# A nanobody against a DUF2249 domain

A proline near the start of a helix marks this site on the target, a DUF2249 domain-containing protein. Its ring offers a nonpolar surface, and side chains from every CDR loop of the starting nanobody gather on it.

Target sequence: MSHNCSHPVISEGVYPFDARGVAKRFRHAAIFGALDALHPGETMRFCNDHDPLPLLSQINGHFGASVRIEYVQRNPGEIVIDFKVLT

Starting nanobody: QVQLVESGGGLVQAGGSLRLSCAASGRSISLYITGWFRQAPGKEREFVAAIDGSRGTTYYADSVKGRFTISRDNAKNTVYLQMNSLKPEDTAVYYCAAISQYSISLSESEFDYWGQGTQVTVSS

Numbering runs sequentially along each chain, with no antibody scheme. Every structure and every effect on binding here is computed, not measured.

The proline is target P54, in a helix with L53, L55, S57 and Q58. A second helical stretch supplies K24, R27, H28 and I31, while N48 lies on a strand and H50 and P52 in a loop. All edits are to the binder, and each round is compared with the current lead, initially the starting nanobody.

## CDR2 and CDR3 against the helices

Round 1 makes R55Y in CDR2 and S103M in CDR3, and the binder is predicted to bind much worse. Binder R55 only grazes target S57, Q58 and G61, while binder S103 forms a backbone hydrogen bond with target Q58. After the edits, the complex has no reliable modelled arrangement, so neither new contacts nor blame can be assigned.

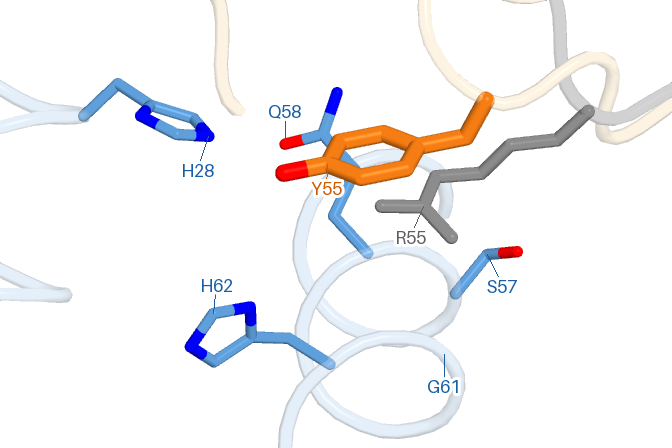
R55Y near target S57, Q58 and G61, with the old side chain gray, the new one orange and target residues blue. Throughout, dashed lines are the polar contacts of just the one model drawn; the text goes by what most predictions agree on, which may be fewer bonds.

Round 2 applies Y59V in CDR2 and I104T in CDR3, a pair that strongly disfavors predicted binding. Binder Y59 covers target L53 and P54. Binder I104 nestles among target R27, I31 and L55 and pairs backbone to backbone with L55. The variant cannot be placed with confidence, perhaps because both edits remove nonpolar surface.

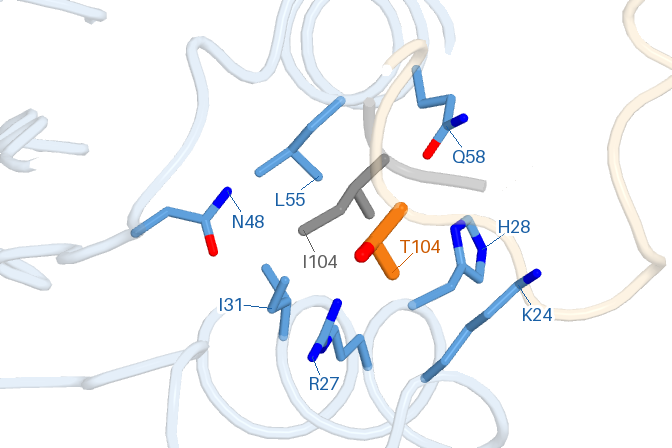
I104T, laid onto the earlier design's pose, among target R27, I31 and L55.

Round 3 introduces Y102V in CDR3, and the modelled complex seems far more loosely bound. Tyrosine rests against target H28, and so does valine. The side chain is smaller and has no hydroxyl, but the contacts do not explain so large a drop.

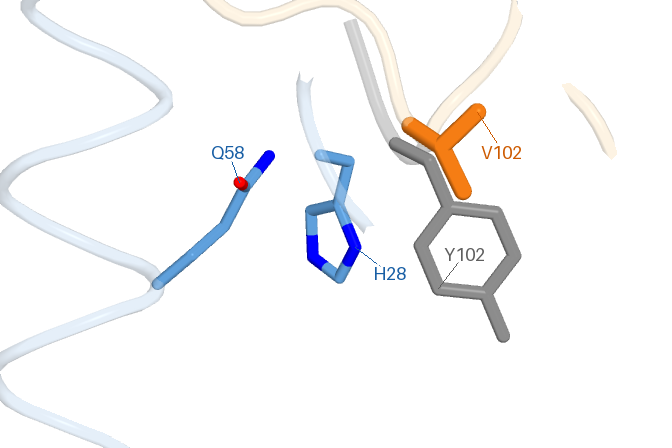
Y102V beside target H28 and Q58.

Round 4 assesses I99Q and S103N, both in CDR3, and the binder falls far short of the current lead in predicted binding. Binder I99 only brushes target K24, and S103 has its backbone bond to target Q58. With amide side chains at both positions, no dependable pose emerges, and their effects cannot be separated.

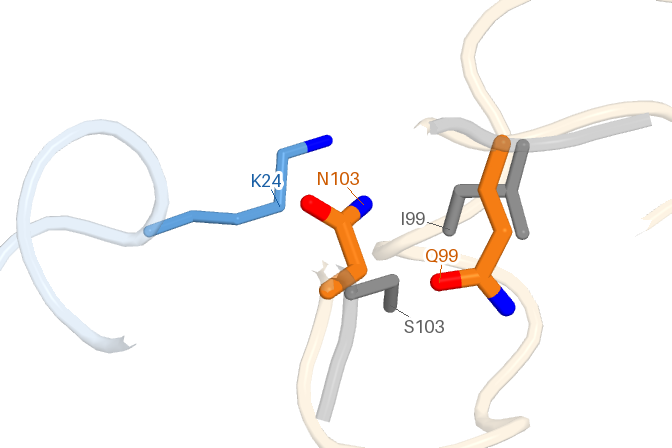
S103N and I99Q, shown with target K24.

Round 5 builds a variant with Y102H, I104F and S107L, and it is predicted to be much the weaker binder. The original CDR3 residues lie against target H28, the R27/I31/L55 pocket and H50, respectively. The variant's placement is uncertain. Phenylalanine and leucine both add bulk, so crowding is plausible, though no edit is isolated.

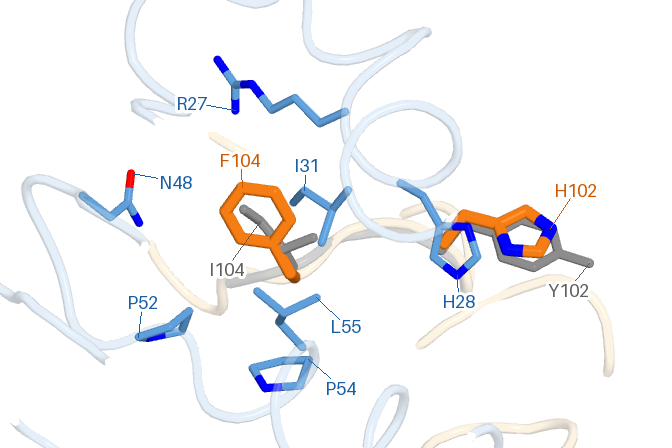
I104F and Y102H near target R27, H28, I31 and L55.

Round 6 makes T57I, Y59Q and I104T, and the binder is expected to bind far worse. Isoleucine lacks the hydroxyl with which binder T57 can hydrogen-bond to target S57. The other edits put polar groups where Y59 meets target L53 and P54 and where I104 fills its pocket. Any of these could contribute, and no trustworthy pose is available to decide.

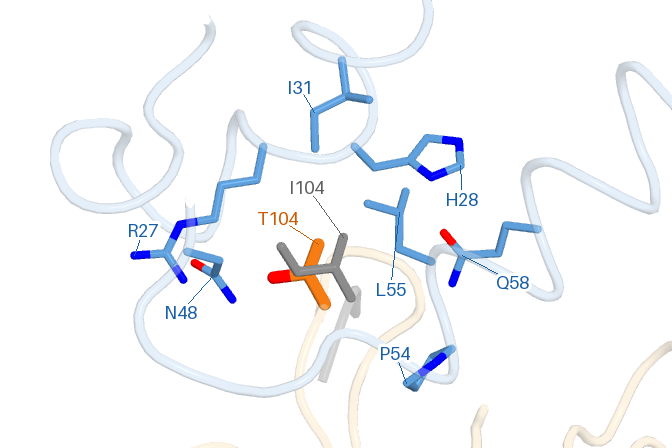
I104T, laid onto the earlier design's pose, with target R27, I31, P54 and L55.

## The K24 edge and the P54 helix

Round 7 applies D112Q in CDR3, which disfavors predicted binding. Binder D112 forms a salt bridge with target K24, whereas neutral glutamine finds no lasting partner. Binder E110 also loses its backbone hydrogen bond to K24 and its salt bridge with target R27. One negative charge thus appears to steady this whole edge of the interface.

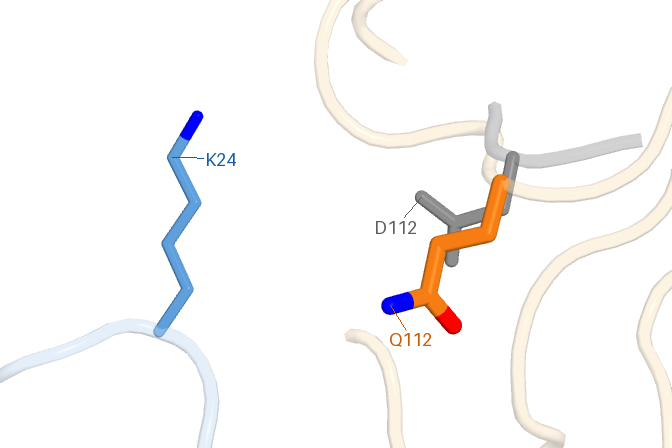
D112Q beside target K24.

Round 8 introduces Y59L alone, and the complex seems much more loosely bound in the prediction. The tyrosine ring spans target L53 and P54, but with leucine the binder has no convincing placement. Being hydrophobic is apparently not enough here. Aromatic rings stack well on proline, which may be what leucine cannot replace.

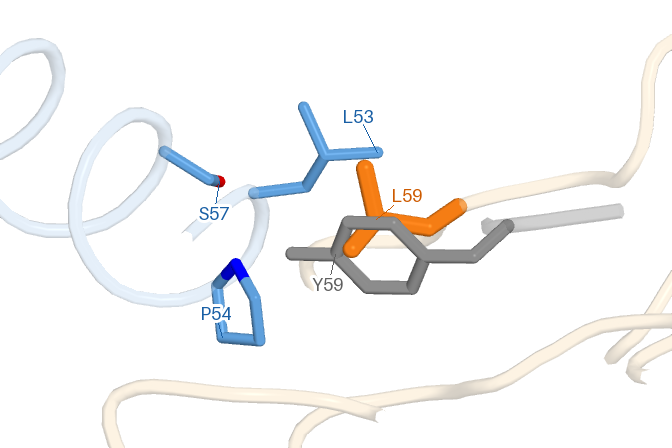
Y59L near target L53, P54 and S57.

Round 9 assesses S103M alone, and the binder is predicted to underperform the current lead by a wide margin. Serine takes part in the backbone bond with target Q58, while methionine leaves the pose unresolved. A long side chain may not fit this part of CDR3. This edit could account for round 1 by itself, leaving the effect of R55Y unknown.

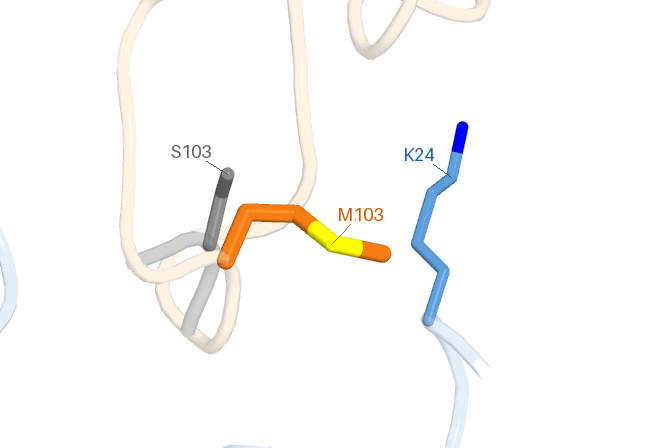
S103M, shown with target K24.

Round 10 builds the R55L variant, which is computed to be the weaker binder. Arginine skims target S57, Q58 and G61, and leucine skims only S57. Such faint contacts explain little, though a long, charged side chain may suit this polar rim better than a nonpolar one.

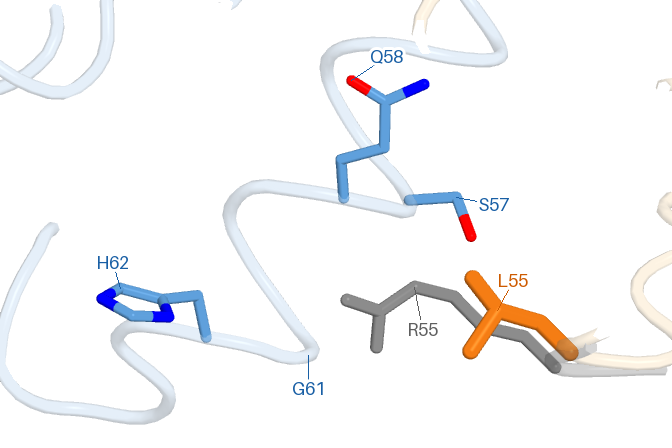
R55L near target S57, Q58 and G61.

## Around H50, P54 and the L55 pocket

Round 11 makes S107A in CDR3, and the binder is predicted to bind better. Both serine and alanine sit against target H50, so the gain involves no new partner. Serine's hydroxyl makes no hydrogen bond to the target, and a plain methyl may be easier to bury against the histidine ring. This variant becomes the current lead.

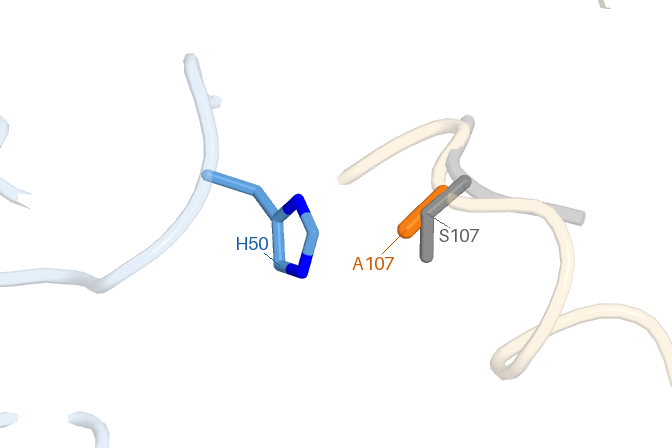
S107A beside target H50.

Round 12 applies S103T, which is roughly neutral for predicted binding. Threonine keeps the backbone bond to target Q58 and adds packing on P54, but binder T57 loses its hydrogen bond to target S57. Gain and loss may cancel. The position seems to accept a small hydroxyl-bearing residue, and the current lead keeps serine.

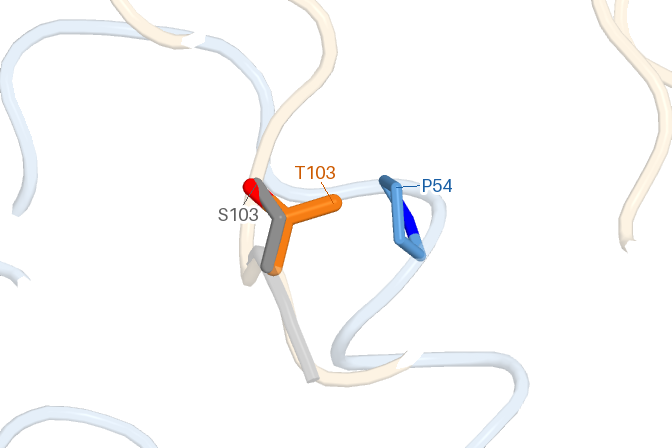
S103T beside target P54.

Round 13 introduces I104L, and the modelled complex seems far more loosely bound. Leucine meets the same target residues, R27, I31 and L55, and keeps the backbone pairing with L55. The bond from binder T57 to target S57 disappears, but that also happened in round 12 with no net cost. The contacts therefore leave the drop largely unexplained. The pocket may prefer isoleucine's shape, which branches closer to the backbone.

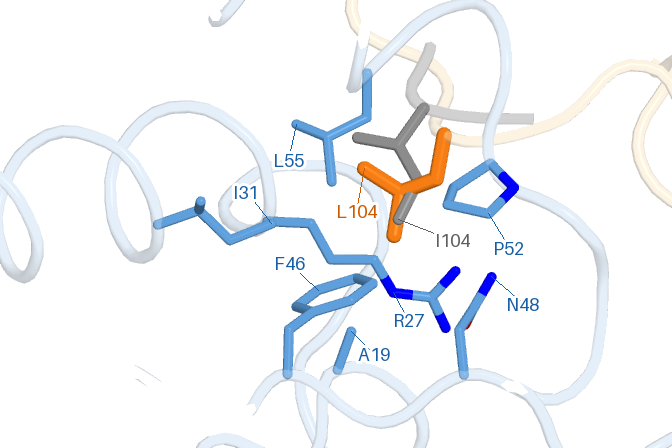
I104L among target R27, I31, F46 and L55.

Round 14 assesses Y59W with S103T, and the binder is predicted to perform like the current lead. Tryptophan covers target L53 and P54 as tyrosine does, and threonine again touches P54 and keeps the bond to Q58. Since S103T alone is neutral, tryptophan appears tolerated, supporting a preference for an aromatic ring at binder position 59. Neither edit is kept.

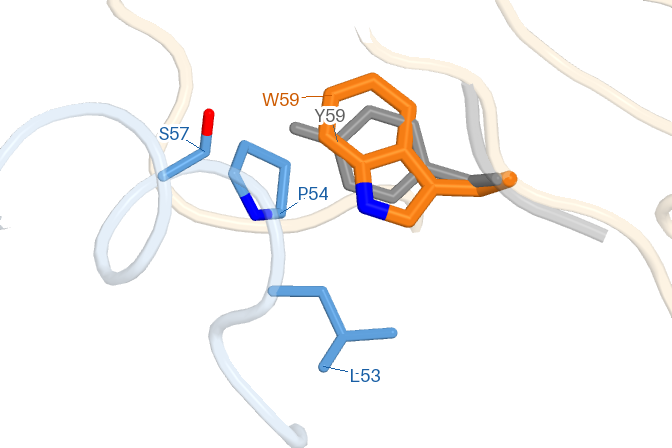
Y59W near target L53, P54 and S57.

Round 15 builds a variant with L31D in CDR1 and Y102T and S105T in CDR3, and it is predicted to be the stronger binder. Binder position 31 has no persistent target contact before or after, and T102 still leans on target H28. Binder S105 only brushes the target around H50 to P54, whereas threonine, with its extra methyl, settles against H50 and P52.

That is the clearest change in contacts, but no single edit can take the credit. Position 102 evidently need not be aromatic in this setting, despite round 3. All three edits enter the current lead.

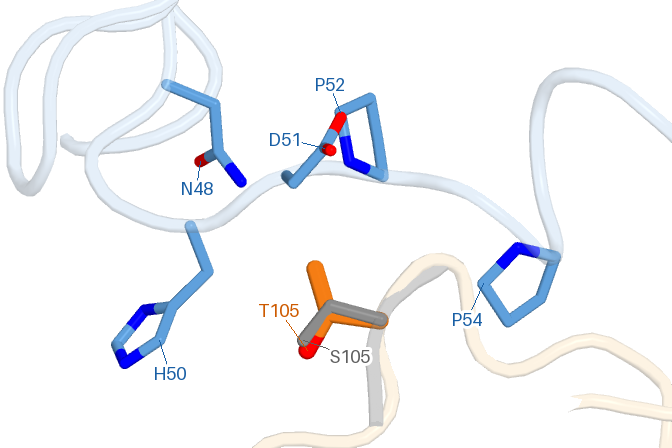
S105T beside target H50, D51, P52 and P54.

Round 16 makes I104R, and the binder is expected to bind much worse. Isoleucine fits among target R27, I31 and L55, while the arginine variant yields no credible complex. A long, positive side chain is probably a poor match for a largely nonpolar pocket that already has an arginine in its wall.

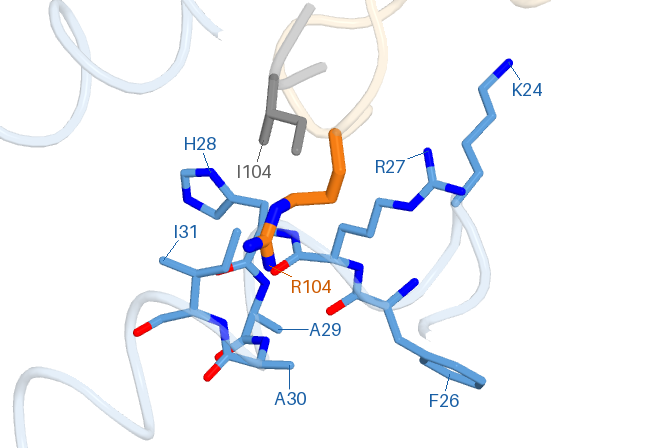
I104R, laid onto the earlier design's pose, near target K24, R27, H28 and I31.

## From N48 across to K24

Round 17 applies T105Q, which favors predicted binding. Threonine lies against target H50 and P52. Glutamine gives up P52, stays on H50 and gains a hydrogen bond to target N48. Its longer reach and its amide, which can both donate and accept hydrogen bonds, probably explain the gain. Q105 joins the current lead.

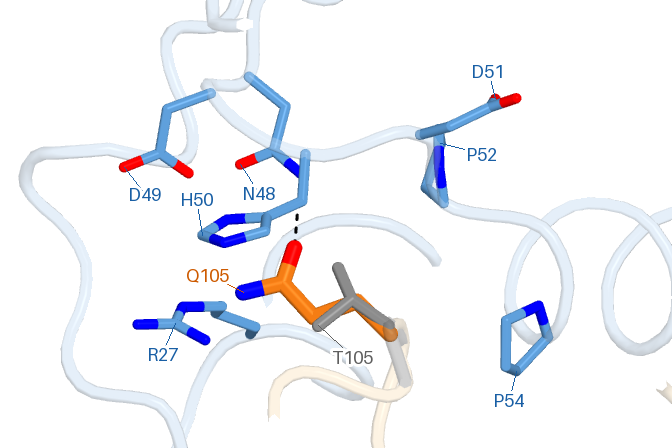
T105Q near target N48, H50 and P52.

Round 18 introduces Y59R, and the complex seems far more loosely bound in the prediction. Tyrosine's cover over target L53 and P54 gives way to an uncertain pose. Arginine has a flat tip, but it is charged and flexible, and like leucine it apparently cannot stand in for an aromatic ring.

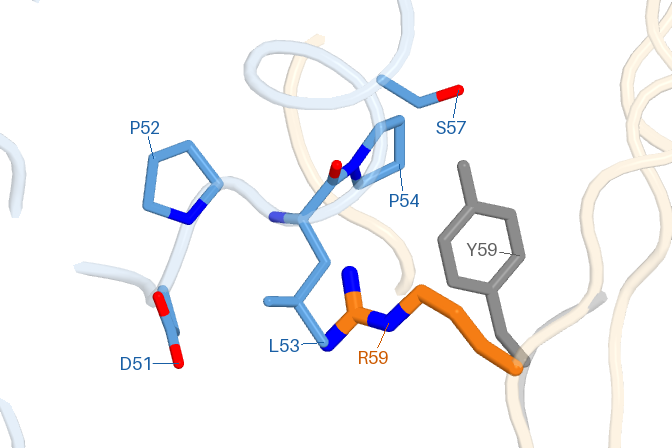
Y59R, laid onto the earlier design's pose, near target L53, P54 and S57.

Round 19 assesses T102E with E110D, both in CDR3, and the binder is predicted to outperform the current lead. E102 lies against target H28 as threonine did. D110 keeps glutamate's salt bridge with target R27, along with its packing and backbone bond at K24. The unchanged contacts do not explain the gain. Extra negative charge may suit this basic patch, or the shorter aspartate may hold its bridge more firmly. Both edits are carried forward.

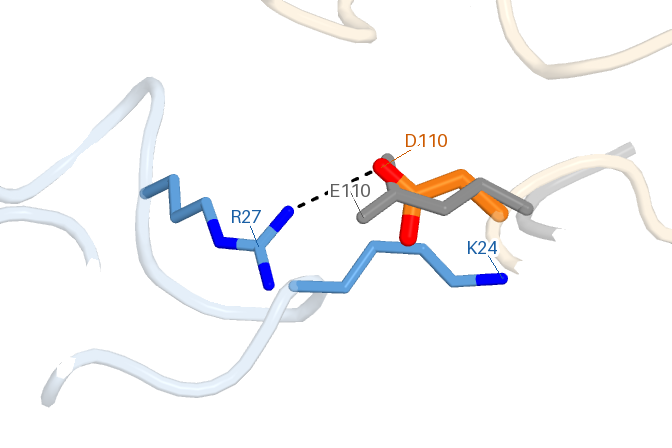
E110D beside target K24 and R27.

## The interface as a whole

The round 19 design is the best overall, with a confidently modelled interface and far better predicted binding than the start. It carries L31D, Y102E, S105Q, S107A and E110D.

Best design: QVQLVESGGGLVQAGGSLRLSCAASGRSISDYITGWFRQAPGKEREFVAAIDGSRGTTYYADSVKGRFTISRDNAKNTVYLQMNSLKPEDTAVYYCAAISQESIQLAESDFDYWGQGTQVTVSS

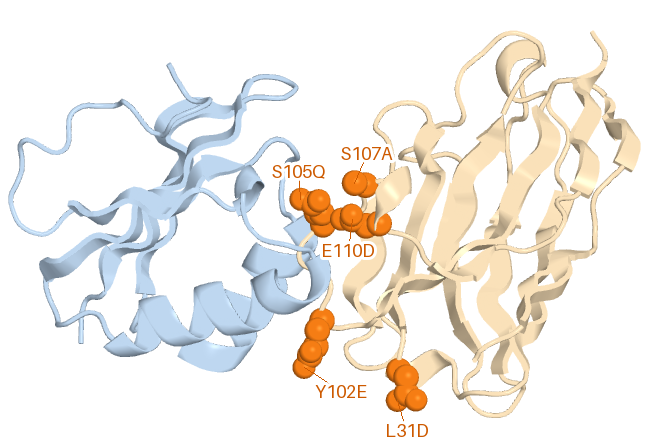
The whole final complex, with the target pale blue, the binder pale orange and side chains that differ from the start as orange spheres.

At the centre, the predictions favor isoleucine at binder position 104, set among target R27, H28, I31 and L55 and paired with the L55 backbone. They favor tyrosine or tryptophan at binder 59 over target L53 and P54, with binder I33 and L106 also on the proline. Along the same helix, binder T57 bonds to target S57, and binder Q101 and a small serine or threonine at 103 make backbone bonds with target Q58.

Around target H50, the predictions favor alanine at binder 107 and a glutamine at 105 that reaches target N48. Facing target K24 and R27, they favor acidic residues at binder 110 and 112. Glutamate at binder 102 fits beside target H28, though its separate contribution is unknown.

The changes to avoid, by these predictions, are replacing binder I104 even with leucine, losing the aromatic ring at 59, putting a long side chain at 103 and neutralizing D112. Valine at 102 and leucine at 55 are also disfavored, for reasons the contacts leave unclear.